Engineer: The target is an ATP-binding sugar transporter from a Lysobacter pro-phage family protein, possibly just one domain: MTSPFENMDDVLFETLGVVARIERDGGHTVRSLIMVRDGVERLGEFQQVIGRARHVVARNSEWVFRRGDEVTLDGRTQSVETLVRDDGLINEAILHG

The starting design is an 85-residue minibinder: MKKKKKKFFSKKEIKEKIVEIFRKVWEGEVSEKEIKKAIKKFRKEFNPKIAIVVYKLASQMKEARKSKDGPDFQSRAIYLLFFVL

The predicted pose of the binder on its target:
Amino acid sequence: MTSPFENMDDVLFETLGVVARIERDGGHTVRSLIMVRDGVERLGEFQQVIGRARHVVARNSEWVFRRGDEVTLDGRTQSVETLVRDDGLINEAILHG
Amino acid sequence: MKKKKKKFFSKKEIKEKIVEIFRKVWEGEVSEKEIKKAIKKFRKEFNPKIAIVVYKLASQMKEARKSKDGPDFQSRAIYLLFFVL
Repeated sequence: MTSPFENMDDVLFETLGVVARIERDGGHTVRSLIMVRDGVERLGEFQQVIGRARHVVARNSEWVFRRGDEVTLDGRTQSVETLVRDDGLINEAILHG
Repeated sequence: MKKKKKKFFSKKEIKEKIVEIFRKVWEGEVSEKEIKKAIKKFRKEFNPKIAIVVYKLASQMKEARKSKDGPDFQSRAIYLLFFVL
């Protein structure tokens, strides 16, 4: 059974997502459409910009990110640093590296 | 020689136009033809994929407006769409 929110998510991911390879613990891998935002500002303890990071979003039905997951896009592999949002249907993570 | 002023929309202006389309659909009965017309005006400034998504989302909102899931549907569509803009 699919909620109206899952139907909306599918339209967005299927139209605007990019295929990434996601790997955990060196063995479990998937290829999934994810959303990508580059250049997200990182703030330090004093609210200064200390860097920029890529954020990614996946549908929970395909993958829920966890620290240490490896995400490969366009031949570049980055690791999940932390999960910043999870509403039960989609989850957003910060990549580093 | 007359130079045509090149039309230039910032990311903020594009986002505002999208929000206005969604607001109109959500606050009133809007036909599919009216949705297409509103999107057509800005098609050259959008990525063609984004224009298609805006159209599909507006059509889904028209249907979802008939249900009780209303405000959360609109805010979620804005979040995901604006994530990649």

How does it sit?

Analyst: Its third and fourth helices lie against the target's helical stretch from Pro4 to Leu16, and the fourth also reaches the strands around Met35, Arg37 and Ile90. All structures and outcomes here are computed predictions, not assay measurements.

Engineer: What does Leu80→Trp do to the binder?

Analyst: Leu80 rests against the target's Asp9, Leu12, Phe13 and Ile90. The mutant is predicted to bind better and becomes the current lead. Tryptophan adds contacts with Met8, Met35 and Val57 and hydrogen-bonds to Asp9. Its ring probably fills the hydrophobic space between helix and strands more completely.

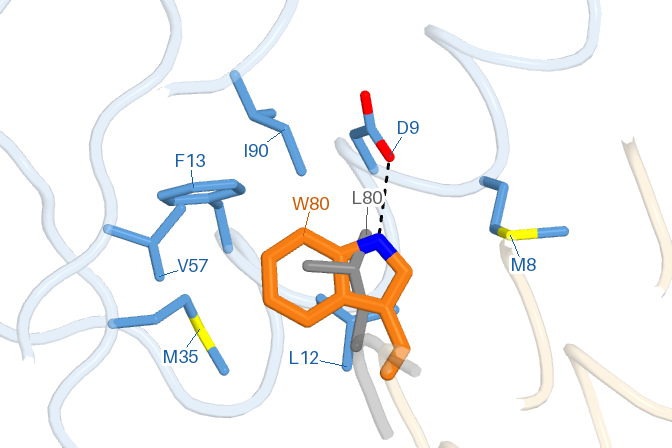
Leu80→Trp near target Asp9, Leu12 and Met35, with the old side chain gray, the new orange and target residues blue. Each close-up shows one of several predicted models, with close polar atoms joined by dashes; a bond that most other predictions lack is treated as absent in the text.

Engineer: And Lys49→Arg, Phe73→Met, Ala77→Ser and Phe82→Ile?

Analyst: Lys49 touches target Thr15, Phe73 covers Pro4, Phe5 and Met8, Ala77 meets Met8, and Phe82's backbone hydrogen-bonds to Arg37. This mutant is far inferior by the score. Arg49 gains hydrogen bonds, but Ser77 only grazes the target and the Arg37 bond disappears. Those losses may outweigh the gain.

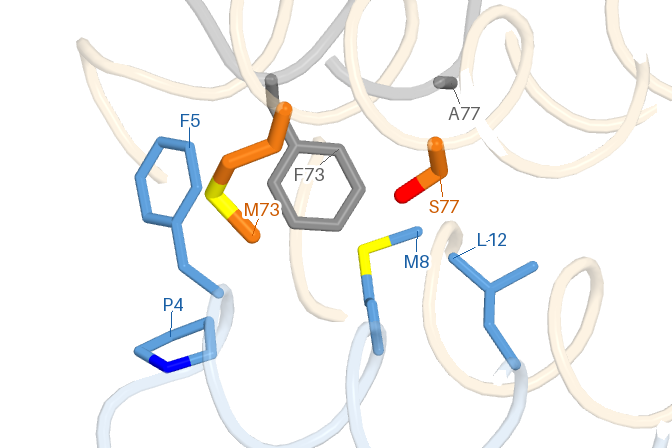
Phe73→Met and Ala77→Ser beside target Pro4, Phe5, Met8 and Leu12.

Engineer: What about Arg76→Ser?

Analyst: Arg76 forms salt bridges with target Asp9 and Asp87 and lies against Phe5, Met8 and Ile90. Predicted binding is far worse, with no reliable placement of the binder. Serine, short and neutral, presumably cannot tie those two acids together.

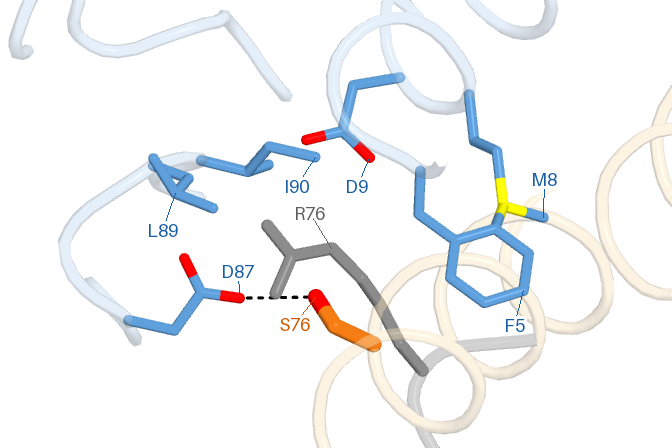
Arg76→Ser with target Phe5, Asp9 and Asp87.

Engineer: Take Val53→Met, Asp72→Leu and Phe73→Trp.

Analyst: Val53 contacts target Leu12, Thr15 and Leu16, Asp72 touches Phe5, and Phe73 covers the Pro4 patch. The result is inferior by the score. Trp73 adds a hydrogen bond to Pro4's backbone, but Met53 misses Leu16 and contacts with Ile90 and Glu92 thin out. Bulkier side chains may shift the fit.

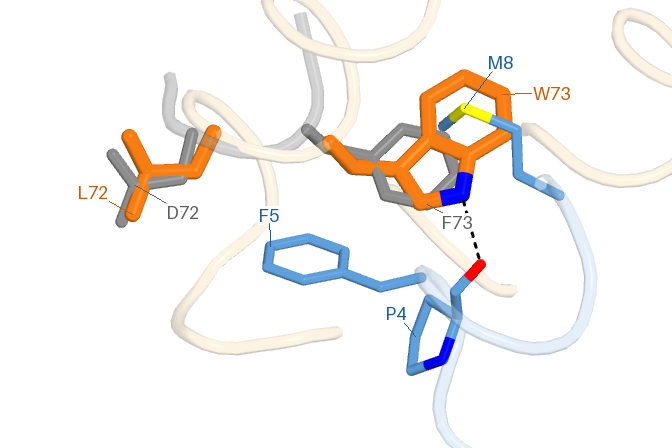
Phe73→Trp and Asp72→Leu by target Pro4, Phe5 and Met8.

Engineer: How about Lys49→Gln, Asp69→Glu, Arg76→Val and Ala77→Thr?

Analyst: The originals touch target Thr15, Phe5, the two aspartates and Met8, respectively. The mutant is predicted to bind far worse, and its position is uncertain. Losing arginine could suffice, given the serine result.

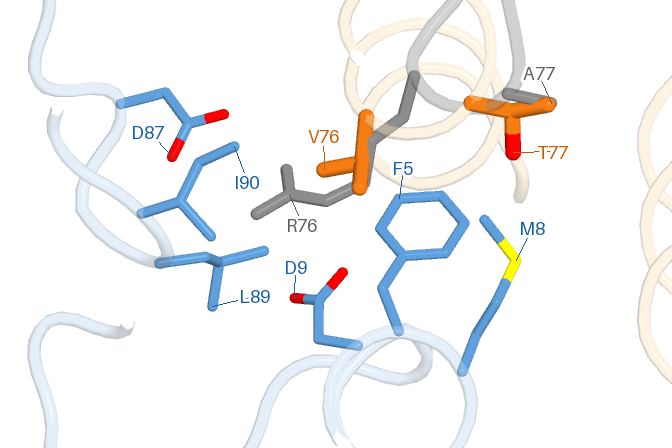
Arg76→Val and Ala77→Thr near target Met8, Asp9 and Asp87.

Engineer: And Asp72→Glu, Tyr79→Met and Phe82→Asp?

Analyst: Asp72 touches target Phe5, Tyr79 lies on Arg85 and Ile90 and hydrogen-bonds to Glu92, and Phe82 bonds to Arg37 through its backbone. Superior by the score, this becomes the current lead, retaining Trp80. Met79 touches only Arg85, while Asp82 keeps the backbone bond. An acid may suit Arg37's positive charge, though no substitution is isolated. Elsewhere, binder Gln60 now hydrogen-bonds to target Asn7's backbone.

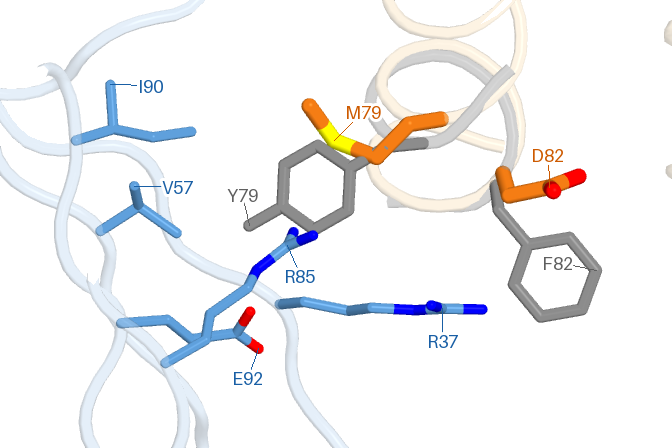
Tyr79→Met and Phe82→Asp with target Arg37, Arg85 and Glu92.

Engineer: What follows from Ile50→Thr, Lys62→Leu and Lys68→Glu?

Analyst: Ile50 sits on target Leu16, and neither lysine makes steady contact. It is predicted to bind worse than the current lead. Thr50 hardly reaches Leu16, suggesting that this edge prefers a larger nonpolar partner.

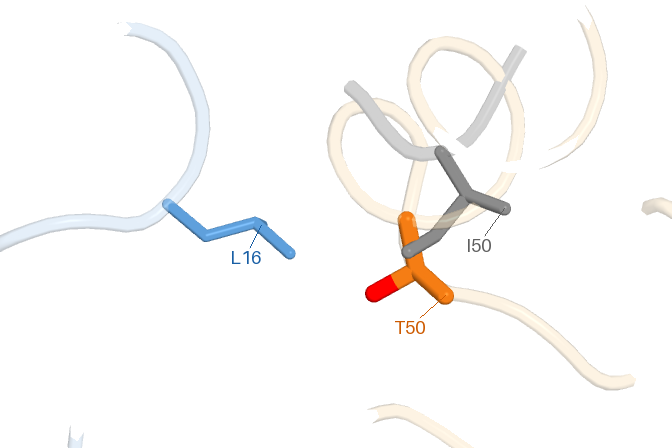
Ile50→Thr beside target Leu16.

Engineer: Consider Met1→Pro, Ile18→Val, Gln60→Met and Lys66→Asp.

Analyst: Only Gln60 engages the target steadily, through its Asn7 bond. By the score, the mutant is inferior. Met60 lies against Asn7 and Met8, but giving up the hydrogen bond may cost more than that gains.

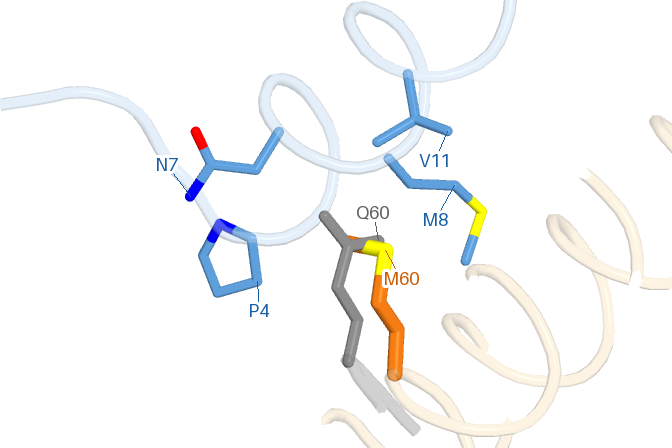
Gln60→Met near target Asn7 and Met8.

Engineer: And Lys56→Met, Gln60→Lys and Phe73→Leu?

Analyst: Lys56 touches target Val11, Gln60 bonds to Asn7, and Phe73 covers Pro4, Phe5 and Met8. The prediction is for worse binding. Met56 and Leu73 keep those partners, but Lys60 meets only Met8, and contacts with Thr15 and Leu16 dwindle. Either change in the interface could contribute.

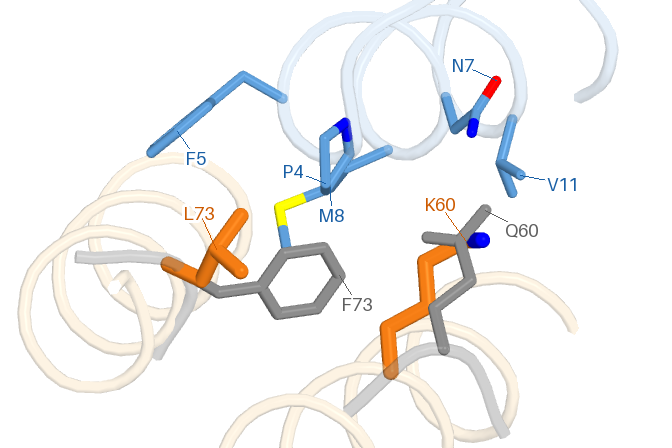
Phe73→Leu and Gln60→Lys with target Phe5, Asn7 and Met8.

Engineer: What about Gln60→Met, Lys66→Asp and Phe83→Trp?

Analyst: Gln60 has its Asn7 bond, Lys66 no steady partner, and Phe83 rests on target Met35, Val36, Arg37 and Val57. This one is inferior by the score. Trp83 hydrogen-bonds to Glu92 and, through its backbone, to Arg37, while binder Asp82 loses its Arg37 bond. With Gln60 also replaced, tryptophan's own effect is unclear.

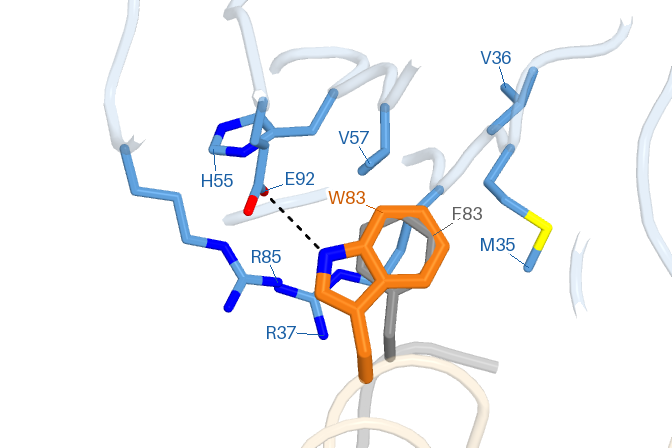
Phe83→Trp among target Met35, Arg37, Val57 and Glu92.

Engineer: How do Val53→Thr, Phe73→Val, Trp80→Asp and Val84→Phe fare?

Analyst: Val53 and Val84 both touch target Leu16, Phe73 covers the Pro4 patch, and Trp80 spans helix and strands. Binding is predicted to be far worse, and no dependable arrangement emerges. Aspartate would put a charge among hydrophobic residues and beside target Asp9, a plausible contributor.

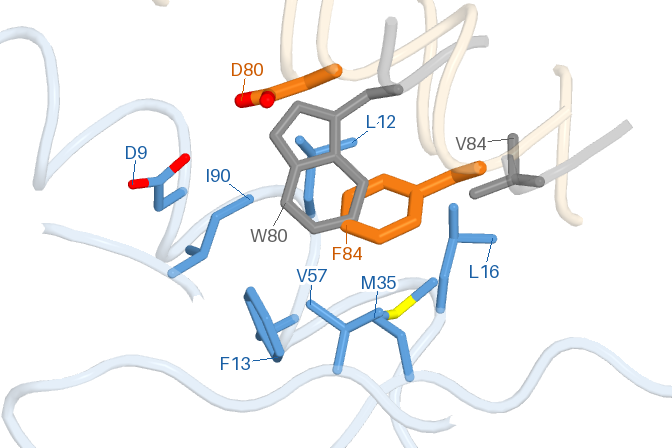
Trp80→Asp and Val84→Phe near target Asp9, Phe13 and Leu16.

Engineer: And Trp80→Ala alone?

Analyst: Trp80 contacts target Met8, Leu12, Phe13, Met35 and Ile90 and hydrogen-bonds to Asp9. The mutant is predicted to bind worse. Alanine just brushes Met8 and Leu12, probably leaving the space underfilled.

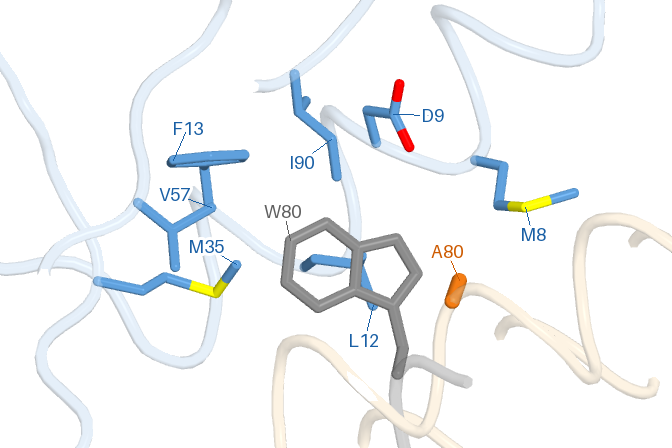
Trp80→Ala with target Met8, Leu12, Phe13 and Met35.

Engineer: Take Ile52→Glu, Gln60→Val, Phe73→Met and Met79→Pro.

Analyst: The originals meet target Thr15, Asn7, the Pro4 patch and Arg85, respectively. The score rates this far inferior. Glu52 and Met73 keep their partners, Val60 trades Asn7 for Met8, and Pro79 loses steady contact. Proline may also distort the helix carrying binder Arg76 and Trp80.

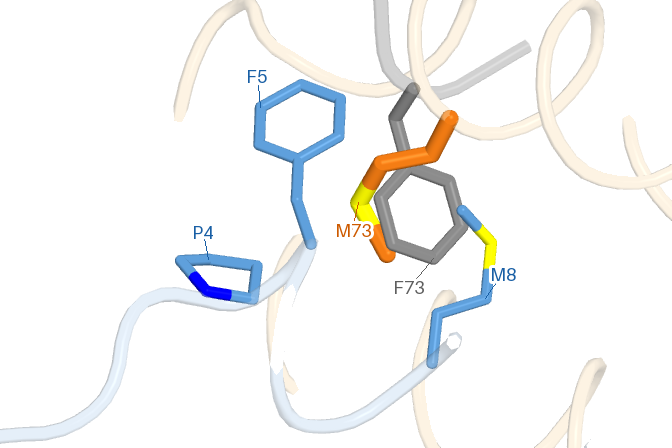
Phe73→Met against target Pro4, Phe5 and Met8.

Engineer: What does Gln60→Met do by itself?

Analyst: It replaces the side chain bonded to target Asn7's backbone, and the mutant is inferior by the score. Met60 touches Asn7 and Met8, while binder Leu57 loses Val11. In this setting, the added packing apparently fails to repay the losses.

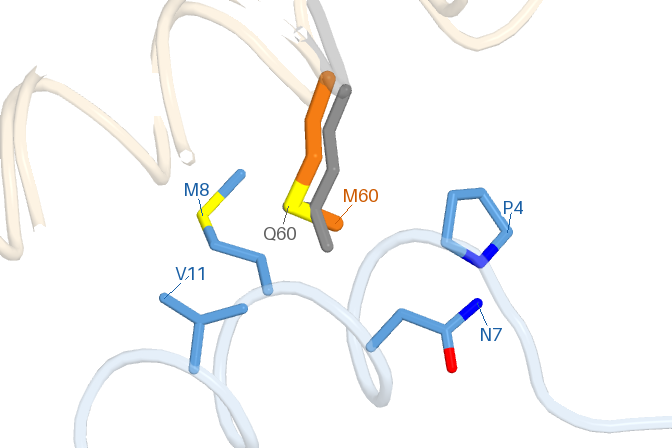
Gln60→Met with target Asn7, Met8 and Val11.

Engineer: And Ile50→Tyr, Trp80→Phe and Val84→Met?

Analyst: Ile50 and Val84 flank target Leu16, and Trp80 fills the space by Phe13 and Met35. The mutant is predicted to bind far worse and cannot be placed reliably. Phenylalanine cannot hydrogen-bond to Asp9, but even alanine there costs less, so crowding around Leu16 may contribute.

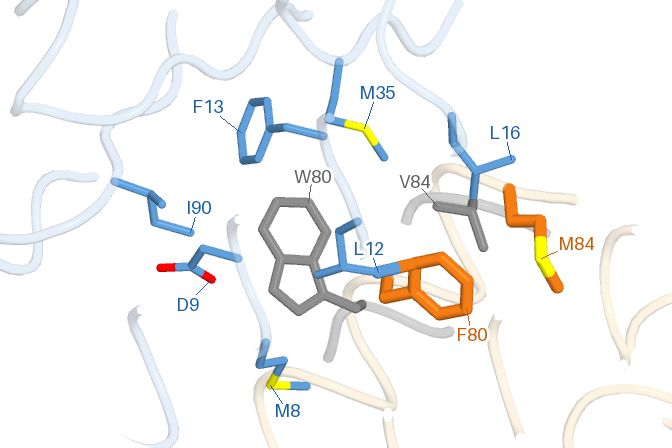
Trp80→Phe and Val84→Met near target Asp9, Leu16 and Met35.

Engineer: What about Gln60→Met, Ala64→Val, Ser67→Thr and Asp69→Glu?

Analyst: Gln60 bonds to target Asn7, Asp69 touches Phe5, and the other two lack steady contacts. This is superior by the score and becomes the current lead. Met60 lies on Asn7 and Met8, Val64 reaches Pro4, and Glu69 touches Pro4 and Phe5. Since Met60 alone is unfavorable, the gain seems to need its companions, perhaps through fuller coverage of Pro4.

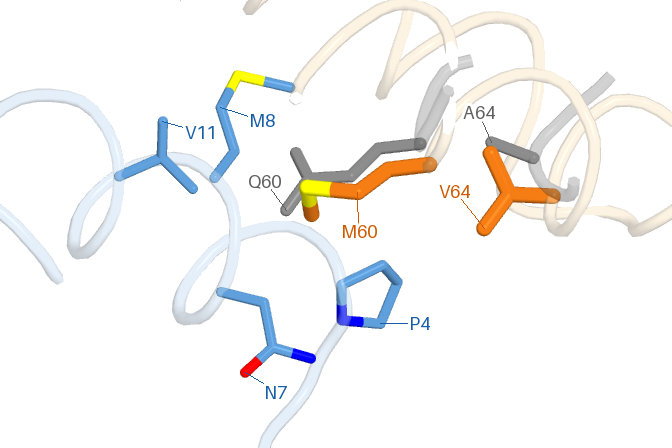
Gln60→Met and Ala64→Val beside target Pro4, Asn7 and Met8.

Engineer: Which design is best overall?

Analyst: That last one, predicted to bind far better than the start. It carries Gln60→Met, Ala64→Val, Ser67→Thr, Asp69→Glu, Asp72→Glu, Tyr79→Met, Leu80→Trp and Phe82→Asp: MKKKKKKFFSKKEIKEKIVEIFRKVWEGEVSEKEIKKAIKKFRKEFNPKIAIVVYKLASMMKEVRKTKEGPEFQSRAIMWLDFVL

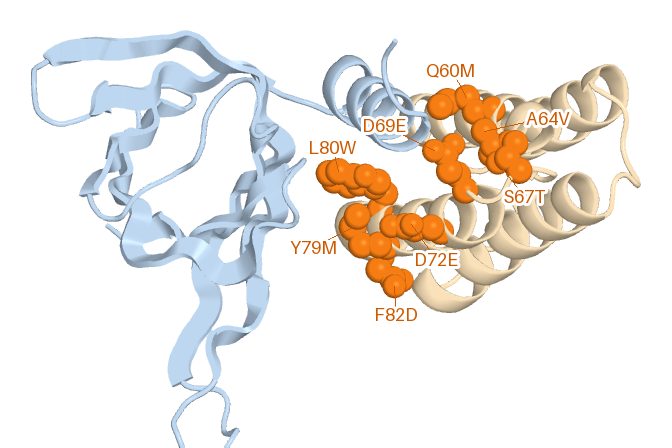
The final complex, target pale blue and binder pale orange, with side chains that differ from the start as orange spheres.

Engineer: So what does this target want?

Analyst: The predictions favor arginine at binder position 76, bridging target Asp9 and Asp87, and tryptophan at 80, filling the hydrophobic space and bonding to Asp9. Single substitutions support both.

More tentatively, they favor phenylalanine at 73 over target Pro4, Phe5 and Met8 and at 83 against the strands, an acid at 82 near Arg37, and branched nonpolar residues at 50, 53 and 84 around Leu16. Methionine at 60 is favored only in combination, here with Val64, Thr67 and Glu69. They argue against small residues at 76 or 80 and, from combined substitutions only, against charge at 80, proline at 79, and polar or bulky replacements around target Leu16.